# A minibinder for kinesin light chain: side chains at a helical interface

The target is kinesin light chain from Pleosporales, possibly a single domain of it: MANLASTYRNQGRLKESEELEVQVMETSKRVLTNEHPDTLTSMANLAFTLQSQARHEEALALMERCFQLRELVLGKQHPNTQSSLNTLSDWRAECE

The starting binder has 92 residues: SNRNLAAAFFSLLKTFGGFDDPPEKILKKMKEKMKAVIEKNVKDEAERARLLKAIDEKLDAAFEANKDKFESGLKPQAVTELIVLQAAIALN

Predicted starting complex, target first:
């Protein structure tokens, strides 16, 4: 009973986090532009939430887009670009 | 519970005013208004106390992360929206 109820509460929190993170991403795009580093951070945060929901294909696609924009805007050597690349490597290995 | 609270914060954003004020005064208003939302909507005493304790820290963090945006030509209303949403995520 307690473990099952805790599982349902955790699923509810992940759903609420996704809803809020979509709003942050959409607001950031409108206010800051699609290419702003904070907009890209919001994309990465949403990708992590999708991954934690076991939505691996969606999380991968979003993080790939985030990485490509980070590489373009911040450069290959930027810590955030490297973070996205490392995360993609990890998530791709998990899909083996 | 947290879903109802997020909806209440979104509703607060629609009625938020006083954006002529300096950013620090806007932050004080954010704290007062978000605390009022927590007091009104969270009935469990322990959870209410936890959220009231956390909200100052979460708003301070979100404000610090976005304070430069108040000087970048963006509308203060838009920057406030970002701060409130980020604090709401951090409370979750």
């Amino acid at each position: 009973m307690a473990n099952l109820a805790s599982t349902y509460r955790n699923q509810g929190r992940l759903k609420e986090s996704e809803e809020l993170e979509v709003q942050v991403m959409e607001t950031s795009k409108r206010v800051l532009t699609n290419e702003h580093p904070d907009t890209l951070t919001s994309m990465a945060n949403l990708a992590f939430t999708l991954q934690s929901q076991a939505r691996h294909e969606e999380a991968l696609a979003l993080m790939e887009r985030c990485f490509q924009l980070r590489e373009l805007v911040l450069g290959k050597q930027h810590p955030n670009t490297q973070s996205s690349l490392n995360t993609l490597s990890d998530w791709r290995a998990e899909c083996e | 519970s947290n879903r109802n609270l997020a909806a209440a914060f979104f509703s607060l954003l629609k009625t938020f005013g006083g954006f002529d004020d300096p950013p620090e005064k806007i932050l004080k208003k954010m704290k007062e208004k978000m605390k009022a939302v927590i007091e009104k909507n969270v009935k469990d005493e322990a959870e209410r106390a936890r959220l009231l304790k956390a909200i100052d820290e979460k708003l301070d963090a979100a404000f610090e992360a976005n304070k430069d945006k108040f000087e970048s030509g963006l509308k203060p209303q838009a920057v406030t929206e970002l701060i409130v949403l980020q604090a709401a995520i951090a409370l979750n």

The site is a largely helical stretch of the target from Arg13 to Asp38, where hydrophobic Leu20, Val24, Val31 and Leu32 lie among polar and charged neighbours. The binder meets it mainly with helices 1 and 4. Every structure and outcome here is computed, and none is measured.

Each candidate is built from the best design so far, called the incumbent, and compared with it. All changes are to the binder.

## Helices 1 and 4 along the target

Candidate 1. Do p.Phe10Ile, p.Leu82Gln and p.Asn92Ile together help or harm binding?

Result: They are predicted to harm it. In the starting design, Phe10 in helix 1 rests against target Leu20 and Gln23, Leu82 in helix 4 meets Thr27, and terminal Asn92 hydrogen-bonds to Ser17 and the Arg13 backbone. The candidate has no reliable placement on the target. Losing a ring, a hydrophobic contact or a hydrogen-bonding side chain could each matter, but the effects cannot be separated.

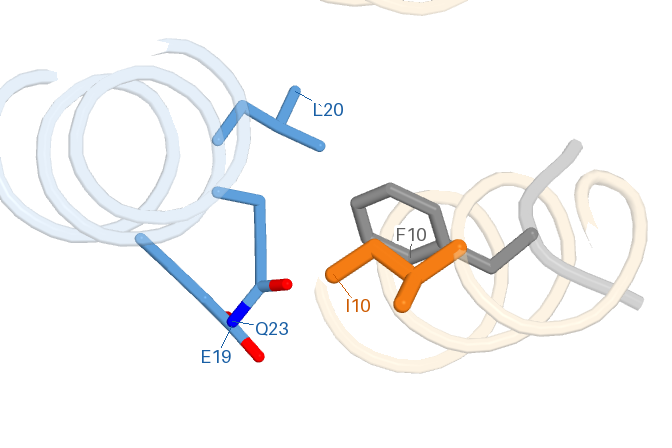
The p.Phe10Ile change beside target Glu19, Leu20 and Gln23, with the old side chain gray, the new one orange and target residues blue, as in all close-ups. Each close-up shows one of several predicted models, with close polar atoms joined by dashes; only those that persist from model to model count as bonds in the text.

Candidate 2. Would you expect p.Glu81Tyr to help the binder engage the target?

Result: No, it should hinder engagement. Glu81 in helix 4 forms a salt bridge with target Arg30 and both touches and hydrogen-bonds to Thr27. With tyrosine, the docking becomes uncertain. A bulky neutral ring cannot replace the charge pairing, which probably contributes to the setback.

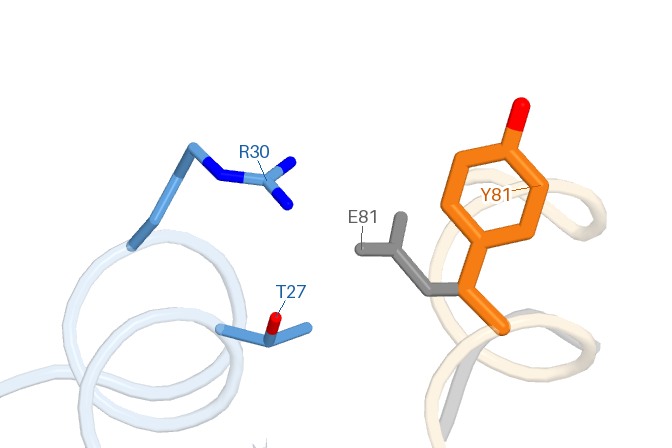
The p.Glu81Tyr change near target Thr27 and Arg30, overlaid on the incumbent's pose.

Candidate 3. Is the combination of p.Ala6Leu, p.Leu74Ala and p.Leu85Tyr affinity-enhancing, affinity-reducing or affinity-neutral?

Result: Affinity-reducing, by prediction. In the incumbent, Ala6 in helix 1 touches target Leu20, loop residue Leu74 touches Val31, and Leu85 in helix 4 lies against Gln23 and Val24. The candidate yields no dependable complex. Two side chains grow and one shrinks, so crowding and lost contact are both plausible.

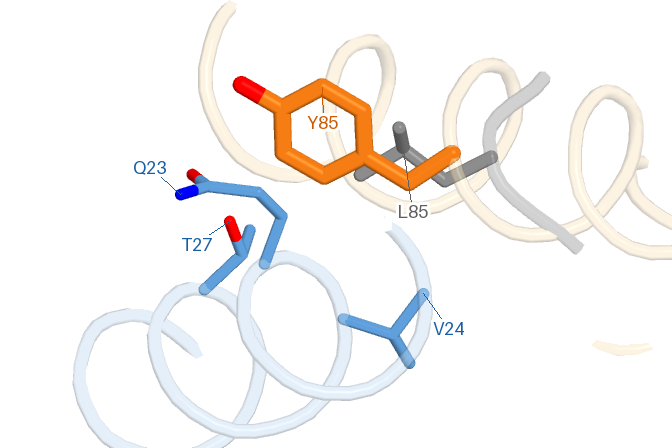
The p.Leu85Tyr change with target Gln23, Val24 and Thr27.

Candidate 4. Does p.Leu85His alone help or harm binding?

Result: It harms predicted binding. Leucine offers a nonpolar surface to target Gln23 and Val24, whereas the histidine version finds no convincing fit. A flat, polar ring may be poorly suited to lying against valine, where its nitrogens would lack hydrogen-bond partners.

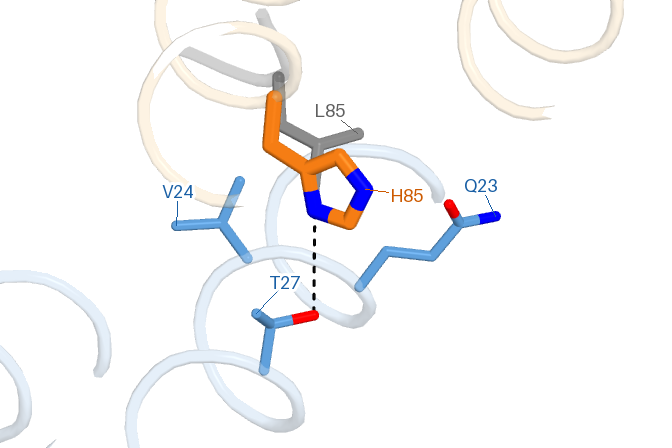
The p.Leu85His change facing target Gln23, Val24 and Thr27.

## Helix 3 and the middle of helix 4

Candidate 5. Would you expect p.Ala49Lys to improve engagement?

Result: No, modelled engagement seems about the same. Neither alanine nor lysine at this helix 3 position keeps a steady contact with the target, so the added charge has no evident partner. Binder Arg3 stops leaning on target Glu16, with little apparent consequence. The change is not kept.

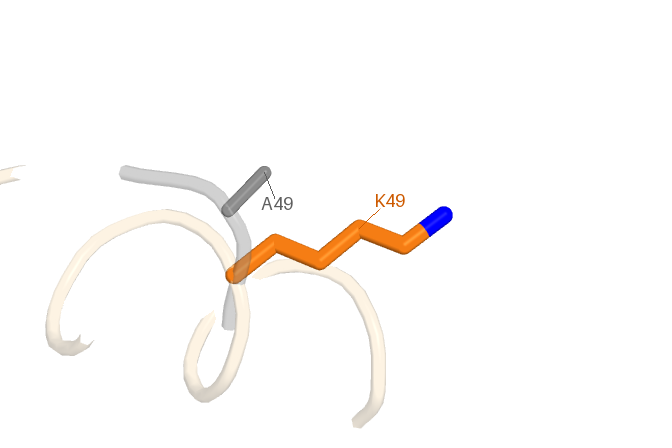
The p.Ala49Lys change, with no target residue close enough to be drawn.

Candidate 6. How would you categorise p.Leu85Ala: affinity-enhancing, affinity-reducing or affinity-neutral?

Result: Affinity-reducing in the computation. Trimming leucine to a methyl group removes most of the side chain that meets target Gln23 and Val24, and no trustworthy arrangement emerges. Taken with histidine, this suggests that position 85 needs both nonpolar character and enough bulk to fill its space.

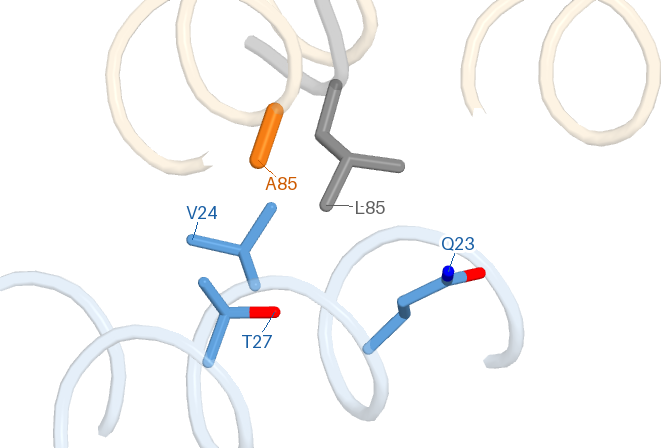
The p.Leu85Ala change beside target Gln23, Val24 and Thr27.

Candidate 7. Does p.Ala78Asp help or harm binding?

Result: It is predicted to help greatly, and this candidate becomes the incumbent. Ala78 in helix 4 touches only target Val31. Aspartate keeps that contact and adds a salt bridge to Arg30, which also pairs with binder Glu81. A second acid by this arginine is the likely source of the gain, which comes even though binder Arg3 no longer rests on Glu16.

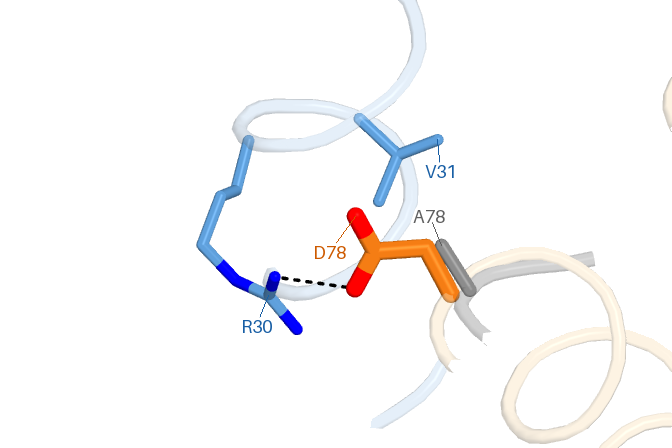
The p.Ala78Asp change with target Arg30 and Val31.

## Helix 4 and the ends of the chain

Candidate 8. Would you expect p.Asp78Ala, p.Leu85Val and p.Ile89Phe together to improve engagement?

Result: Yes, they should help, and all three carry forward in the new incumbent. Returning to Ala78 gives up its position's salt bridge but keeps the contact with target Val31. Val85 reaches Thr27 as well as Gln23 and Val24. Phe89, further along helix 4, meets the same Leu20, Glu21 and Val24 as isoleucine, with a broader side chain.

Elsewhere, binder Asn92 settles against Ser17 and Leu20, while Leu74 loses its hold on Val31 and Glu81 loses its hydrogen bond to Thr27. The design now differs from the start only at 85 and 89. That pair may fit the hydrophobic surface more closely, though neither member can take the credit alone.

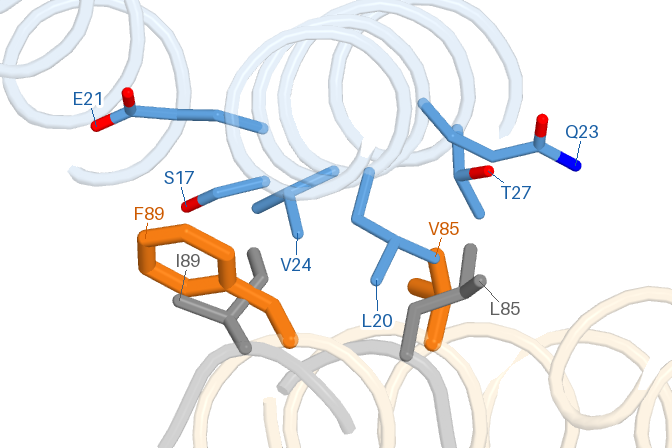
The p.Ile89Phe and p.Leu85Val changes among target Ser17, Leu20, Glu21, Gln23, Val24 and Thr27.

Candidate 9. Is the set p.Leu82Ile, p.Phe89Glu and p.Asn92Glu affinity-enhancing, affinity-reducing or affinity-neutral?

Result: Strongly affinity-reducing, as modelled. In the incumbent, Leu82 spans target Thr27, Ser28 and Leu32, Phe89 covers Leu20, Glu21 and Val24, and Asn92 lies against Ser17 and Leu20. The candidate cannot be placed with confidence. Replacing the ring and bringing two acids near target Glu16 and Glu21 could cost packing and add repulsion, although the altered branching at 82 may also contribute.

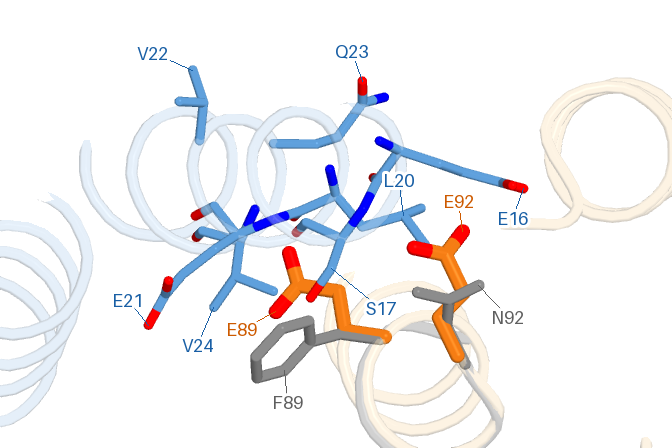
The p.Phe89Glu and p.Asn92Glu changes overlaid on the incumbent's pose, near target Glu16, Ser17, Leu20, Glu21 and Val24.

Candidate 10. Does p.Phe89Tyr help or harm binding?

Result: It harms binding in the prediction. Tyrosine retains the ring's contacts with target Leu20, Glu21 and Val24 and even adds a hydrogen bond to Glu21, so the contacts do not explain the decline. Possibly the hydroxyl pays more for leaving water than it recovers from the new bond.

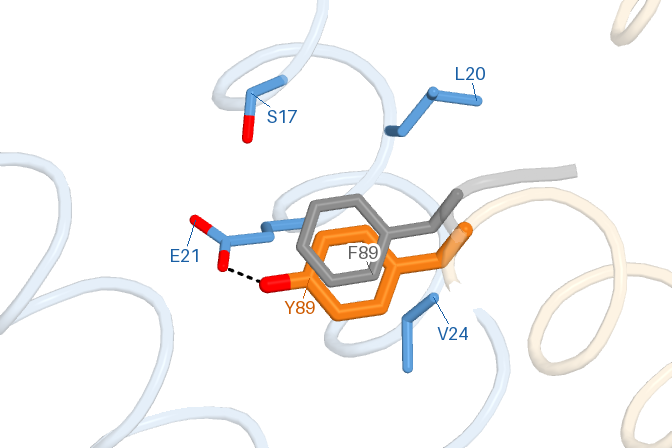
The p.Phe89Tyr change with target Ser17, Leu20, Glu21 and Val24.

Candidate 11. Would you expect p.Asn2Arg, p.Leu74Phe and p.Glu81Asp together to improve engagement?

Result: No, they should hinder it severely. In the incumbent, Asn2 in helix 1 only grazes target Glu16, and Leu74 just brushes Val31 and Leu32, while Glu81 touches Thr27 and pairs with Arg30. The candidate has no well-defined bound position. Aspartate keeps the charge but may be too short for that pairing; either of the two enlarged side chains could also be responsible.

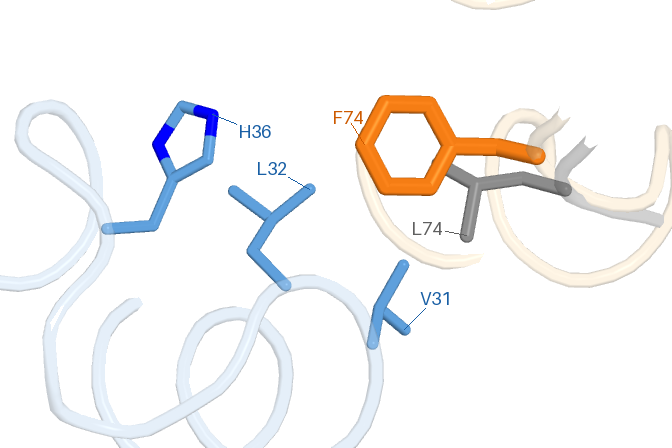
The p.Leu74Phe change near target Val31, Leu32 and His36.

Candidate 12. How would you categorise p.Asn92Ser: affinity-enhancing, affinity-reducing or affinity-neutral?

Result: Affinity-enhancing by prediction, and Ser92 joins the incumbent. Asparagine at the end of the chain rests against target Ser17 and Leu20. Serine gives up Leu20 but keeps touching Ser17 and hydrogen-bonds to it, suggesting that a short polar group suits this edge. At the binder's other end, Asn2 gains a hydrogen bond to Glu16 involving the backbone, which may also help.

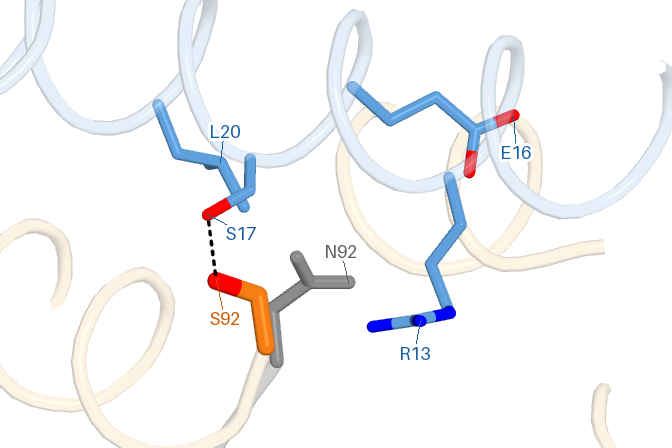
The p.Asn92Ser change beside target Arg13, Glu16, Ser17 and Leu20.

## Helix 1 and the surface from Arg30 to Asp38

Candidate 13. Does p.Phe10Met help or harm binding?

Result: Neither, really, as far as the prediction goes, and Phe10 stays. The ring lies against target Leu20 and Gln23, whereas methionine only skims Gln23. Binder Ala88 picks up a contact with Leu20, and Asn2 loses its backbone hydrogen bond to Glu16. The new contact may partly compensate, and an aromatic ring appears dispensable here.

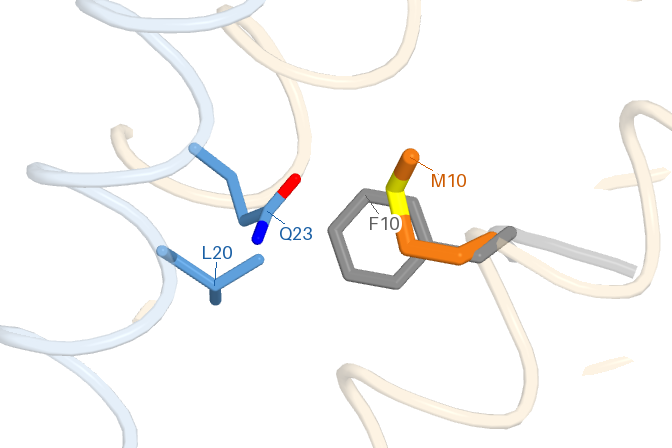
The p.Phe10Met change with target Leu20 and Gln23.

Candidate 14. Would you expect p.Ser1Asp, p.Ala78Phe and p.Glu81Arg together to improve engagement?

Result: No, they should weaken it greatly. The incumbent's first residue, Ser1, hydrogen-bonds to target Glu16, Ala78 touches Val31, and Glu81 meets Thr27 and pairs with Arg30. No credible docking remains for the candidate. It would set an acid beside Glu16, a base beside Arg30 and a large ring in alanine's space, any of which might disrupt the fit.

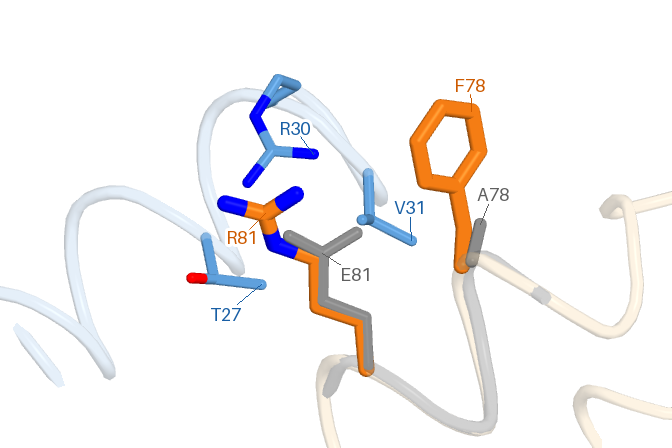
The p.Ala78Phe and p.Glu81Arg changes overlaid on the incumbent's pose, near target Thr27, Arg30 and Val31.

Candidate 15. Is the combination of p.Asn2Phe, p.Ala78Met and p.Leu82Tyr affinity-enhancing, affinity-reducing or affinity-neutral?

Result: Sharply affinity-reducing in the model. Asn2 touches target Glu16 and shares a backbone hydrogen bond with it, while Phe2 hardly reaches it. Met78 meets Val31 just as alanine does. Tyr82 keeps leucine's contacts with Ser28 and Leu32 but loses Thr27. The larger side chains thus find no new partners and lose existing interactions, though the blame cannot be assigned to one.

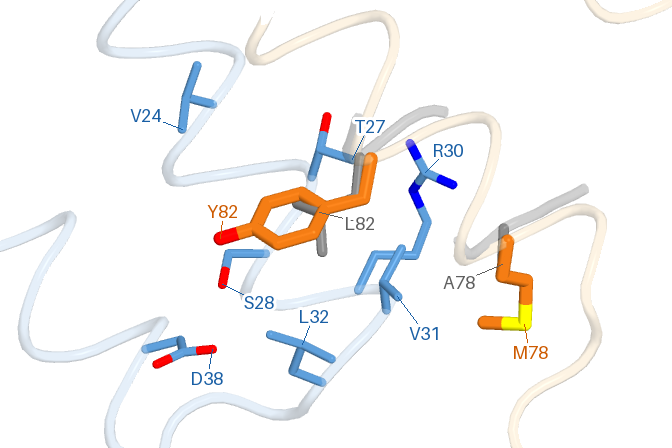
The p.Leu82Tyr and p.Ala78Met changes near target Thr27, Ser28, Arg30, Val31 and Leu32.

Candidate 16. Does p.Asn66Phe help or harm binding?

Result: It is predicted to do considerable harm. Asn66 in helix 3 makes only glancing contact with target Asp38, yet with phenylalanine the complex is no longer reliably defined. So faint a contact does not explain so large a loss. The ring might disturb nearby binder Lys69, which pairs with Asp38 and lies against Leu32.

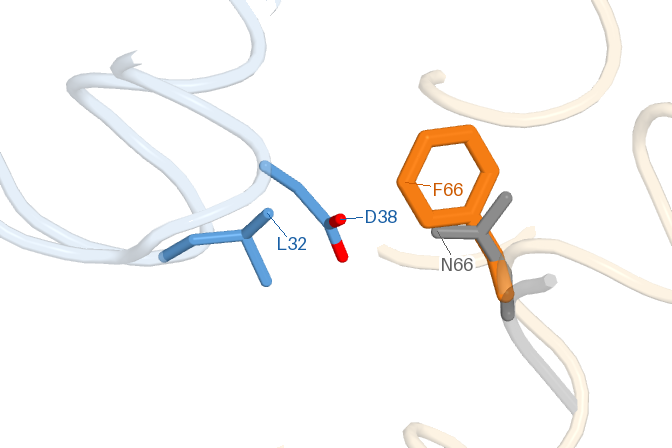
The p.Asn66Phe change near target Leu32 and Asp38.

## The whole interface

The best design overall is candidate 12, carrying p.Leu85Val, p.Ile89Phe and p.Asn92Ser: SNRNLAAAFFSLLKTFGGFDDPPEKILKKMKEKMKAVIEKNVKDEAERARLLKAIDEKLDAAFEANKDKFESGLKPQAVTELIVVQAAFALS

Its interface is confidently modelled, and its predicted binding is far better than that of the starting design.

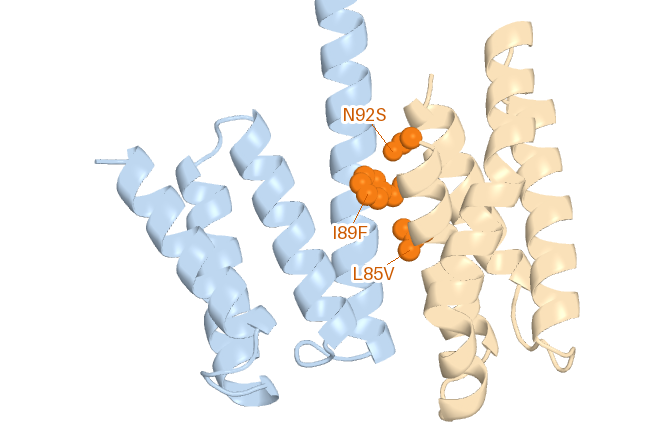
The final complex, with the target pale blue, the binder pale orange and side chains that differ from the start shown as orange spheres.

The predictions favor a binder whose helix 4 lays well-sized nonpolar side chains along the target: Phe89 over Leu20 and Val24, Val85 against Gln23, Val24 and Thr27, and Leu82 against Thr27, Ser28 and Leu32. From helix 1, Ala6 and Phe10 add cover for Leu20, with methionine tolerated at 10.

Around this core, they favor complementary polar groups. Binder Glu81 pairs with target Arg30, Lys69 pairs with Asp38, Ser92 hydrogen-bonds to Ser17, and the first three residues engage Glu16. Position 78 takes alanine against Val31. Aspartate there is a large predicted gain in the starting design, but is untested alongside Val85 and Phe89.

The predictions argue against alanine or histidine at 85, tyrosine at 81 or 89, and phenylalanine at 66. On weaker evidence from grouped changes, they also discourage bulky residues at 78 and 82, acids near target Glu16 and Glu21, and a base facing Arg30.